# Fitting a minibinder to the benzoate/toluate 1,2-dioxygenase beta subunit

How can a small protein meet acidic loops, exposed hydrophobic side chains and an arginine-bearing helix all at once? That was the problem posed by this site on the bacterial benzoate/toluate 1,2-dioxygenase beta subunit, where any polar group that gets buried needs a partner to replace the water it loses.

The target sequence: MIDEIRAFLYREARLLDDEQWDEWLECYHPDAQFWMPSWDDDDKLVTDPQREISLIFYPTRQGLEDRVFRIKTERSSATMPDTRTSHNIANVEIEKQEGRVYTVRFNWHTLSHRYKTDFSYFGMSRYVIDFSGERPQILNKYVVLKNDYIHQVIDIYHI

The starting 64-residue binder: FNYERLINRYFEIYEEIVVRIERRGDEIIIYVYFETEDGRRLVLTIIVDADTGEILLTEFEPRR

In silico complex, binder last:
């Protein structure tokens, strides 16, 4: 089972790195929540997206769909390239199993390049993944960003 | 909602934050515009259910 989970996580990350947006969206259940909380002034992670504003919060897949639409409709200017990414996933662990639904955590770091400049983002993510169908689907994506300062707006393809 | 705290946590702001609020049907859309000291123009978008006050979306993006 852990090998199937790794294969799914690697595929989901590769779809972002290869800019296969529609196939990437199909990794998500239509009702999937996508949440990246912020750190507060006491360096404590915010625990309630309704009480404190998040870096990203989409209660269903619609937010991801809208963001992908904007990415696809943006025209490249003749002068500058798009962002390139390389996702790296390690230390995958199963935290919980309820039937064919798995809660998994992993460490990640993403190298990013745009405008002759390299960035990196890193952290931990927790996914709830449903393996009951023919294809696995993410029910919940929870992302902890451990960077404390953002030089560039972090977007869905960085995480 | 303390969007100013969030923005100051992750960015160094050049000038004042400017807020614009719209209503679109059952949603209230809050646009929080700011510029960083290195010249990036950004917007934080927050969508709220007009009846319940629940947050329906939060995201940052470059301002066009």
């Amino acid at each position: 089972m852990i090998d199937e989970i790794r294969a799914f996580l690697y595929r989901e990350a590769r779809l972002l790195d290869d800019e296969q947006w529609d196939e990437w969206l199909e990794c998500y259940h239509p009702d999937a929540q996508f949440w990246m909380p912020s750190w507060d002034d006491d360096d404590k992670l915010v625990t309630d997206p309704q009480r404190e504003i998040s870096l990203i919060f989409y209660p269903t897949r619609q937010g991801l769909e809208d963001r992908v639409f904007r990415i696809k409709t943006e025209r490249s200017s003749a002068t500058m390239p798009d962002t390139r990414t390389s996702h790296n996933i390690a230390n995958v662990e199963i935290e919980k199993q309820e039937g064919r639904v798995y809660t998994v955590r992993f460490n990640w770091h993403t190298l990013s390049h745009r405008y002759k400049t390299d960035f990196s983002y890193f952290g931990m993510s927790r996914y709830v993944i449903d393996f009951s169908g023919e294809r696995p689907q993410i029910l919940n994506k929870y992302v902890v960003l451990k960077n404390d300062y953002i030089h560039q707006v972090i977007d869905i393809y960085h995480i | 909602f303390n969007y100013e705290r969030l923005i100051n946590r992750y960015f160094e702001i050049y000038e004042e934050i400017v807020v614009r609020i719209e209503r679109r049907g059952d949603e209230i859309i809050i646009y929080v515009y700011f510029e960083t000291e290195d010249g990036r123009r950004l917007v934080l978008t927050i969508i709220v259910d007009a009846d319940t006050g629940e947050i329906l979306l939060t995201e940052f993006e470059p301002r066009r």

Every structure and outcome here came from computational prediction, and none was measured in an experiment. Each step made one or more replacements in the template, the best design so far, and was compared with it.

## The rim and the third strand

The first step, D38S, replaced a binder loop aspartate that only grazed target H151. It was predicted to destabilize the complex greatly. The serine found no steady partner, and although some contacts formed elsewhere, those with target I150 through binder F11, V153 through L42 and R70 through E61 disappeared. The aspartate's own faint contact did not explain so large an effect.

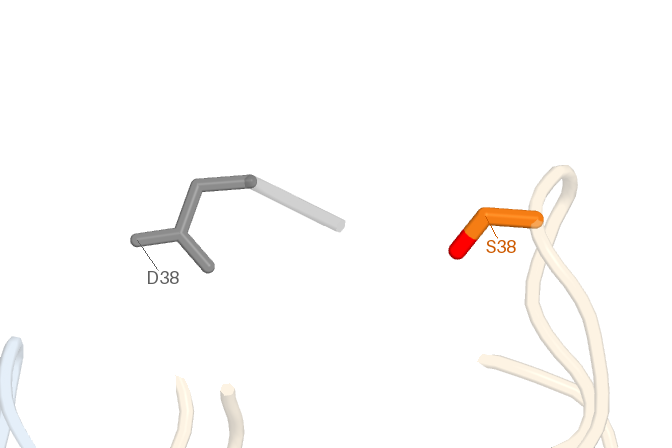
D38S, with no target residue near enough to draw; close-ups show old side chains in gray, new ones in orange and target residues in blue. In every panel, a dashed line is a polar contact in that particular model; only those that persist from model to model count as bonds in the text.

I46V shortened a residue in the binder's third strand that rested against target I53. Predicted affinity was essentially unchanged, and the template stayed. Valine still reached I53, so the extra carbon seemed dispensable.

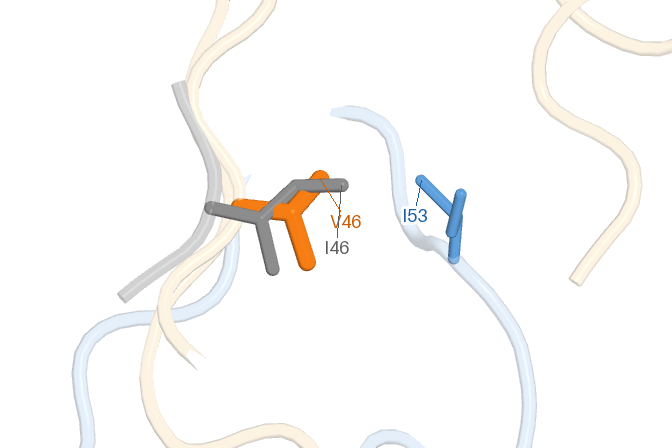
I46V beside target I53.

Next came L42Y, L44D, F60K and E61K together. The old residues had met target V153, I53, L55 and R70, respectively, the last through a salt bridge. The set was expected to hurt badly, and no reliable binding pose emerged. Charges at hydrophobic contacts and a lysine facing an arginine were plausible causes, though they could not be separated.

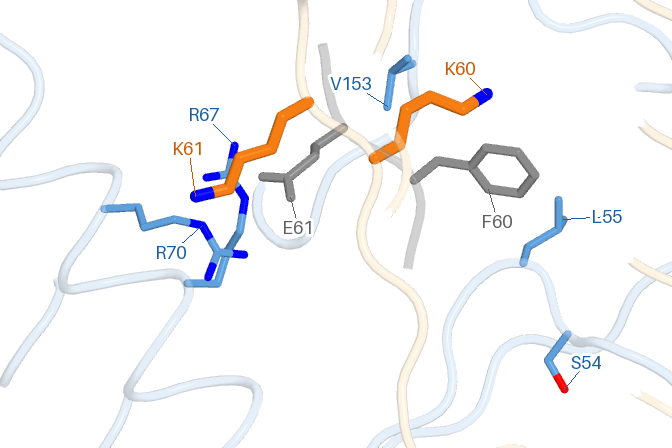
F60K and E61K laid onto the template's pose, near target L55, R67, R70 and V153.

## The first helix and its neighbors

E12P put proline in the loop after the binder's first helix, where glutamate had leaned on target Y149. This was expected neither to help nor to hurt, and was not adopted. Proline kept the Y149 contact, suggesting that it needed no charge.

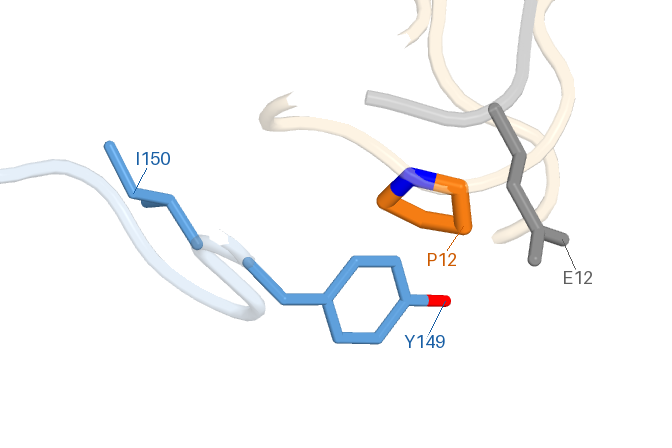
E12P near target Y149 and I150.

The next step combined R9Y, Y10L, R40T and E54I. Binder R9 had formed salt bridges with target D43 and D148, while Y10 had nestled among target S38, L55, D148 and I150 and hydrogen-bonded to the W39 backbone. Binder R40 had bonded to the target's H151 backbone, and E54 had skimmed Q50. Affinity was expected to fall steeply. Y9 bonded to the D148 backbone and I54 touched Q50, but L10 held nothing steadily and T40 made only faint contacts. Dismantling the polar network probably outweighed the gains.

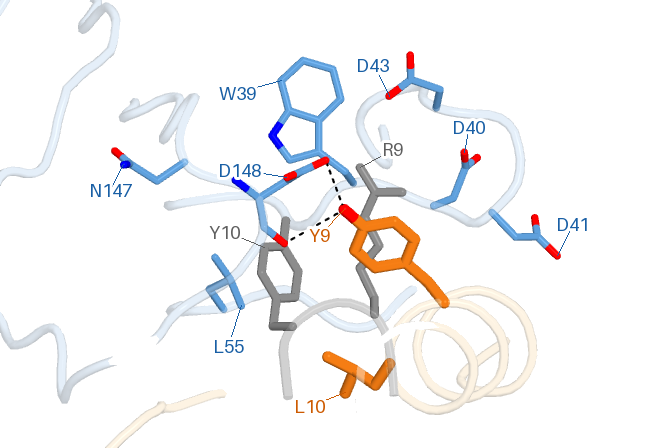
R9Y and Y10L near target W39, D40, D43, L55 and D148.

## Hydrophobic contacts along the binder's sheet

L42W and I55F enlarged binder residues that had touched target V153 and Q50, respectively. The pair was predicted to destabilize the complex. Yet W42 added a contact with target Q152, and F55 spread along the target loop from P49 to I53. Broader contact evidently did not guarantee a better fit.

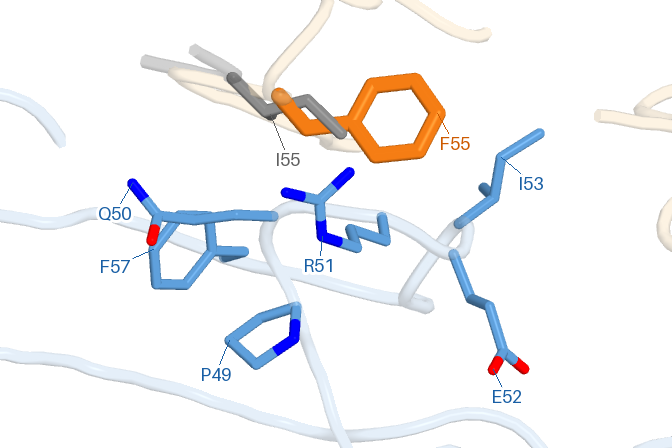
I55F along target P49 through I53, with F57.

L42F changed only the binder leucine beside target V153. It was expected to reduce affinity. Phenylalanine reached the same valine and gained no new partner, so a rigid ring may have suited this spot less well than leucine.

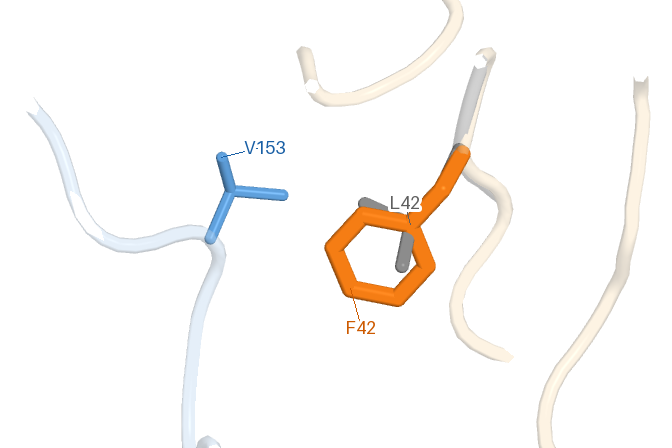
L42F beside target V153.

N2M, L44F, I46A and E54T followed. Binder L44 and I46 had both pressed against target I53, while N2 had brushed I53 and E54 had brushed Q50. Together these replacements were expected to hurt. M2 remained marginal, F44 kept I53 and T54 settled against Q50, but A46 lost its contact. Alanine may have been too short where valine had sufficed, though this step did not isolate it.

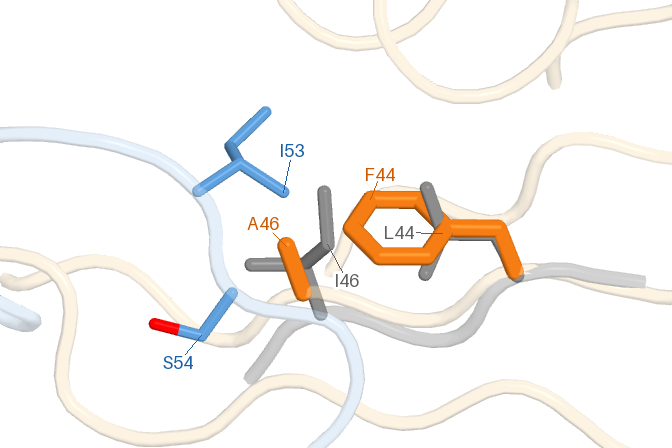
L44F and I46A near target I53 and S54.

L6Y and I55M altered a binder helix residue touching target I53 and the loop residue against target Q50. The prediction was a less stable complex. Y6 additionally reached target E52 and M55 reached target F57, while binder F11 lost I150. The new side chains may have shifted the binder at the expense of that contact.

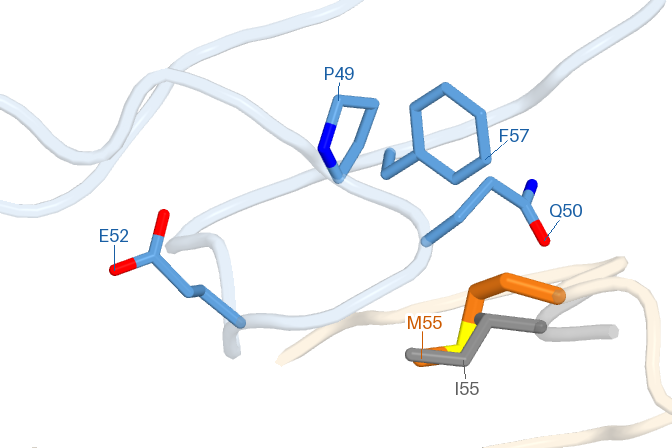
I55M near target P49, Q50, E52 and F57.

## The target's acidic loops and exposed strand

Y10F removed just the hydroxyl from the binder tyrosine lodged among target S38, W39, L55, D148 and I150. This was expected to reduce affinity sharply. Phenylalanine retained only the D148 contact, losing both the hydrogen bond to the W39 backbone and the backbone pairing with I150. The hydroxyl had probably fixed the ring in place, and the nearby main chain with it.

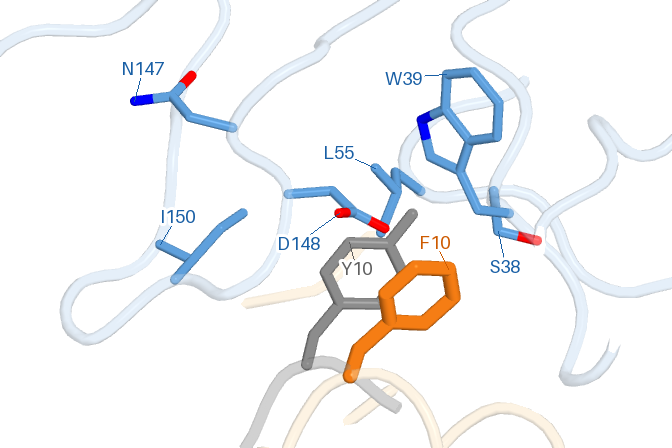
Y10F among target S38, W39, L55, D148 and I150.

F11L, L44A, E54D and L56A all made side chains smaller. Binder F11 had covered target I150 and L44 had met I53, whereas E54 lay lightly against Q50 and L56 against F57 and P59. Severe destabilization was predicted, and the binder could not be placed with confidence. Thinning several hydrophobic contacts at once may have been too much.

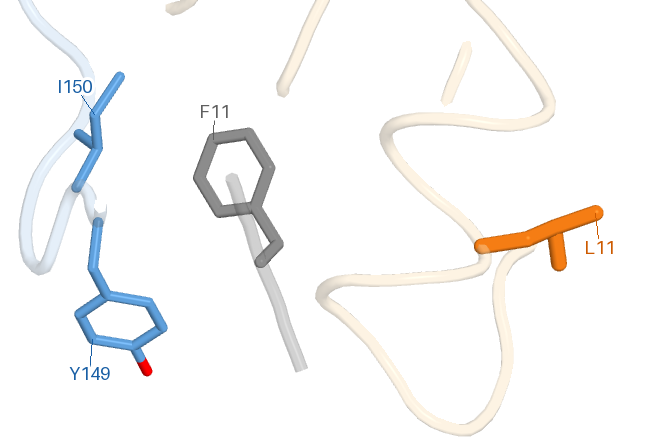
F11L laid onto the template's pose, beside target Y149 and I150.

In the binder's fourth strand, F60L replaced the ring that sat against target L55. Weaker binding was expected. The leucine touched target V153 instead, while binder L6 picked up target S38, S54 and L55. This rearrangement apparently did not make up for the ring.

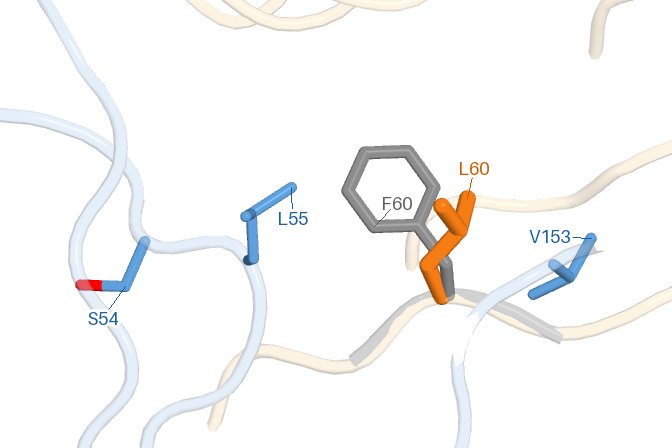
F60L near target S54, L55 and V153.

R9E reversed the charge of the binder arginine that bridged to target D43 and D148 and also contacted W39 and the D40 backbone. The reversal was expected to hurt. Those interactions vanished and the glutamate lay close to target D41, so repulsion likely compounded the loss.

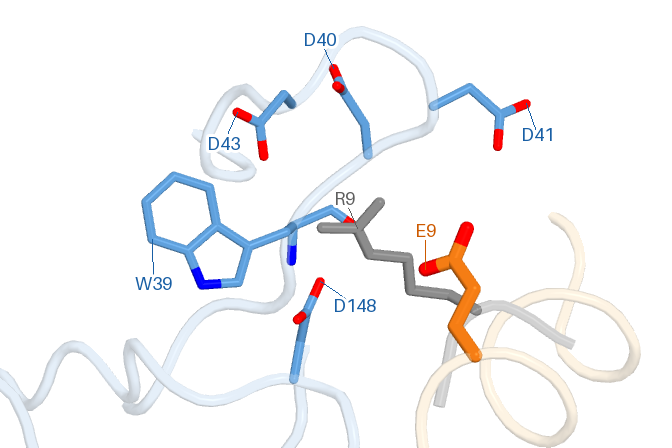
R9E among target W39, D40, D41, D43 and D148.

Y10H, E12P, V48Y and E61D were then tried together. Binder Y10 had bonded to the target's W39 and I150 backbones, E12 had touched Y149, V48 had no steady partner, and E61 had paired with R70. The combination was expected to enhance affinity and became the template.

H10 preserved both backbone bonds and added hydrogen bonds to the side chain and backbone of target D148. P12 touched target Y149 and H151, while Y48 and D61 made no steady contact. Histidine's ring nitrogens, able to donate or accept hydrogen bonds, offered an attractive explanation, but no variant tested that replacement alone.

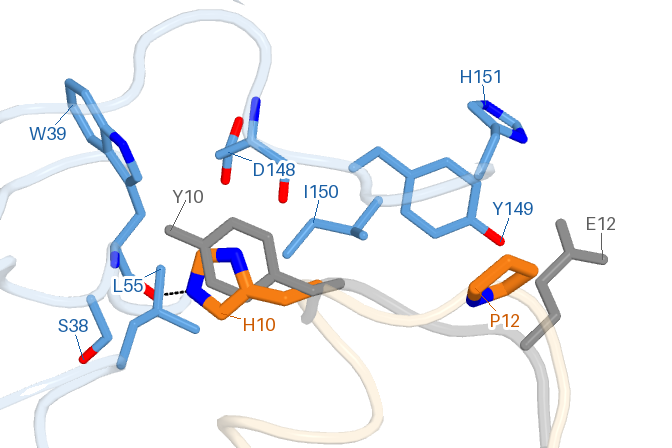
Y10H and E12P near target S38, W39, L55 and D148 through H151.

R9W, L56Y, T58F and F60M came next. Binder R9 still held its salt bridges, L56 glanced off target F57 and P59, and T58 touched S54 and paired with the F57 backbone. Binder F60 now lay among target M36, L55, I56, I150 and I154. A large loss of affinity was expected, and no trustworthy pose was found. Lost charge pairing, crowding along the strand and removal of the F60 ring could each have contributed.

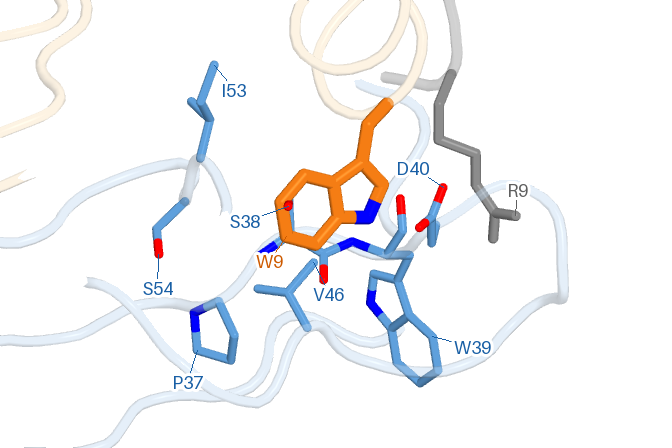
R9W laid onto the template's pose, near target P37, S38, W39 and D40.

## Around the helix and the flanking loops

L6V trimmed a binder helix residue that by now contacted target S38, I53 and S54. It was predicted to stabilize the complex and was carried forward. Valine touched only I53, and binder R5 regained a contact with target D41 that had lapsed when the template changed. The shorter side chain may have let the helix sit more comfortably against the acidic loop.

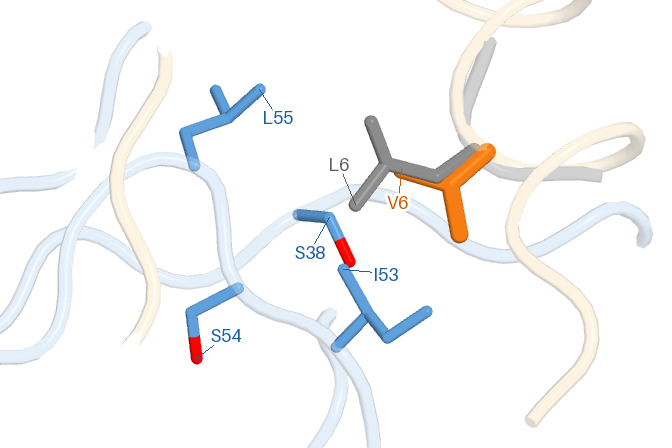
L6V near target S38, I53, S54 and L55.

F11Y and D38E modified the binder ring on target I150 and the aspartate at the fringe of target H151. The pair was expected to hurt considerably. Y11 kept I150, E38 had no steady partner, and contacts around target Q50 were rearranged. As with D38S, the contacts gave no clear explanation, but the loop may have depended on aspartate for its shape.

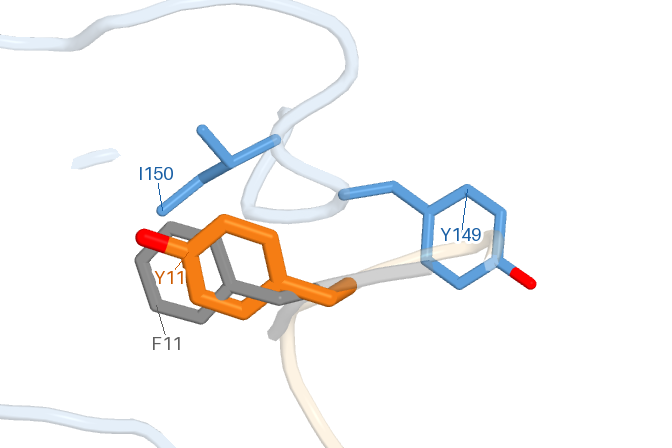
F11Y, from the variant with D38E, beside target Y149 and I150.

F11Y was also paired with E54A, which replaced a binder glutamate that now touched and hydrogen-bonded to target Q50. This was expected to help, and both replacements entered the template. Y11 stayed on I150, and A54 touched Q50 without the hydrogen bond. Neither could be credited alone, but the result pointed to D38E as the likely liability in the previous pair.

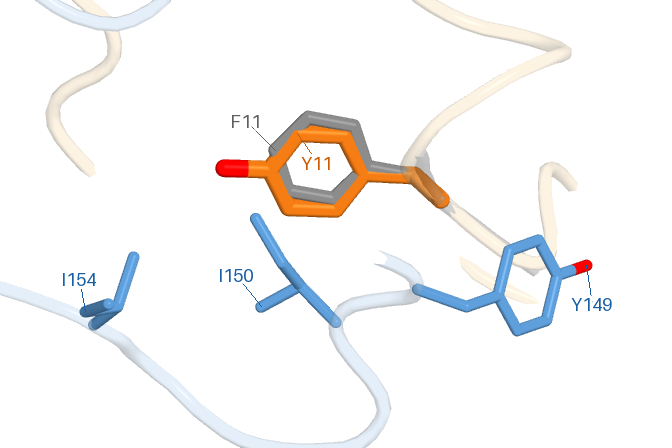
F11Y, from the variant with E54A, near target Y149, I150 and I154.

## What this target wants from a binder

The best design carried L6V, Y10H, F11Y, E12P, V48Y, E54A and E61D. Its interface was modelled with confidence, and it was predicted to bind far better than the starting design.

Its sequence: FNYERVINRHYPIYEEIVVRIERRGDEIIIYVYFETEDGRRLVLTIIYDADTGAILLTEFDPRR

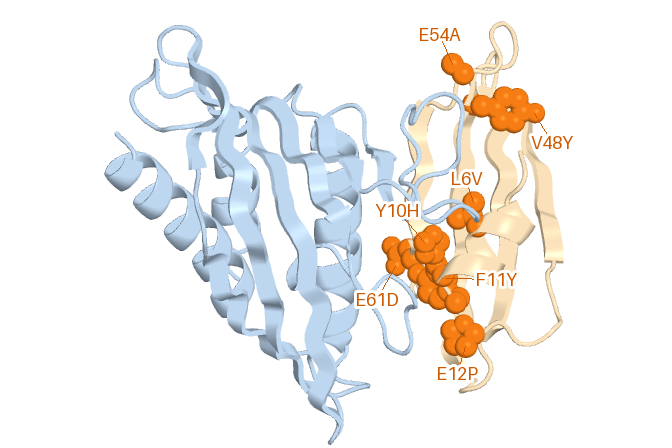
The final complex, with the target pale blue, the binder pale orange and side chains that differ from the start as orange spheres.

The predictions favored arginine at binder position 9, facing target D43 and D148, and a hydrogen-bonding ring at position 10, with histidine in the best design. An aromatic residue at 11 covered target I150. Modest aliphatic side chains suited target I53: valine at binder position 6, leucine at 44, and isoleucine or valine at 46.

Along the fourth strand, the favored arrangement paired binder T58 with the target's F57 backbone and set F60 against target L55. Acidic residues at binder positions 59 and 61 met target R67 and R70 in the final model.

The predictions argued against an acid at binder position 9, a purely hydrophobic side chain at 10, an aromatic ring at 42 and leucine at 60. They also favored leaving binder D38 alone, however little of the target it touched.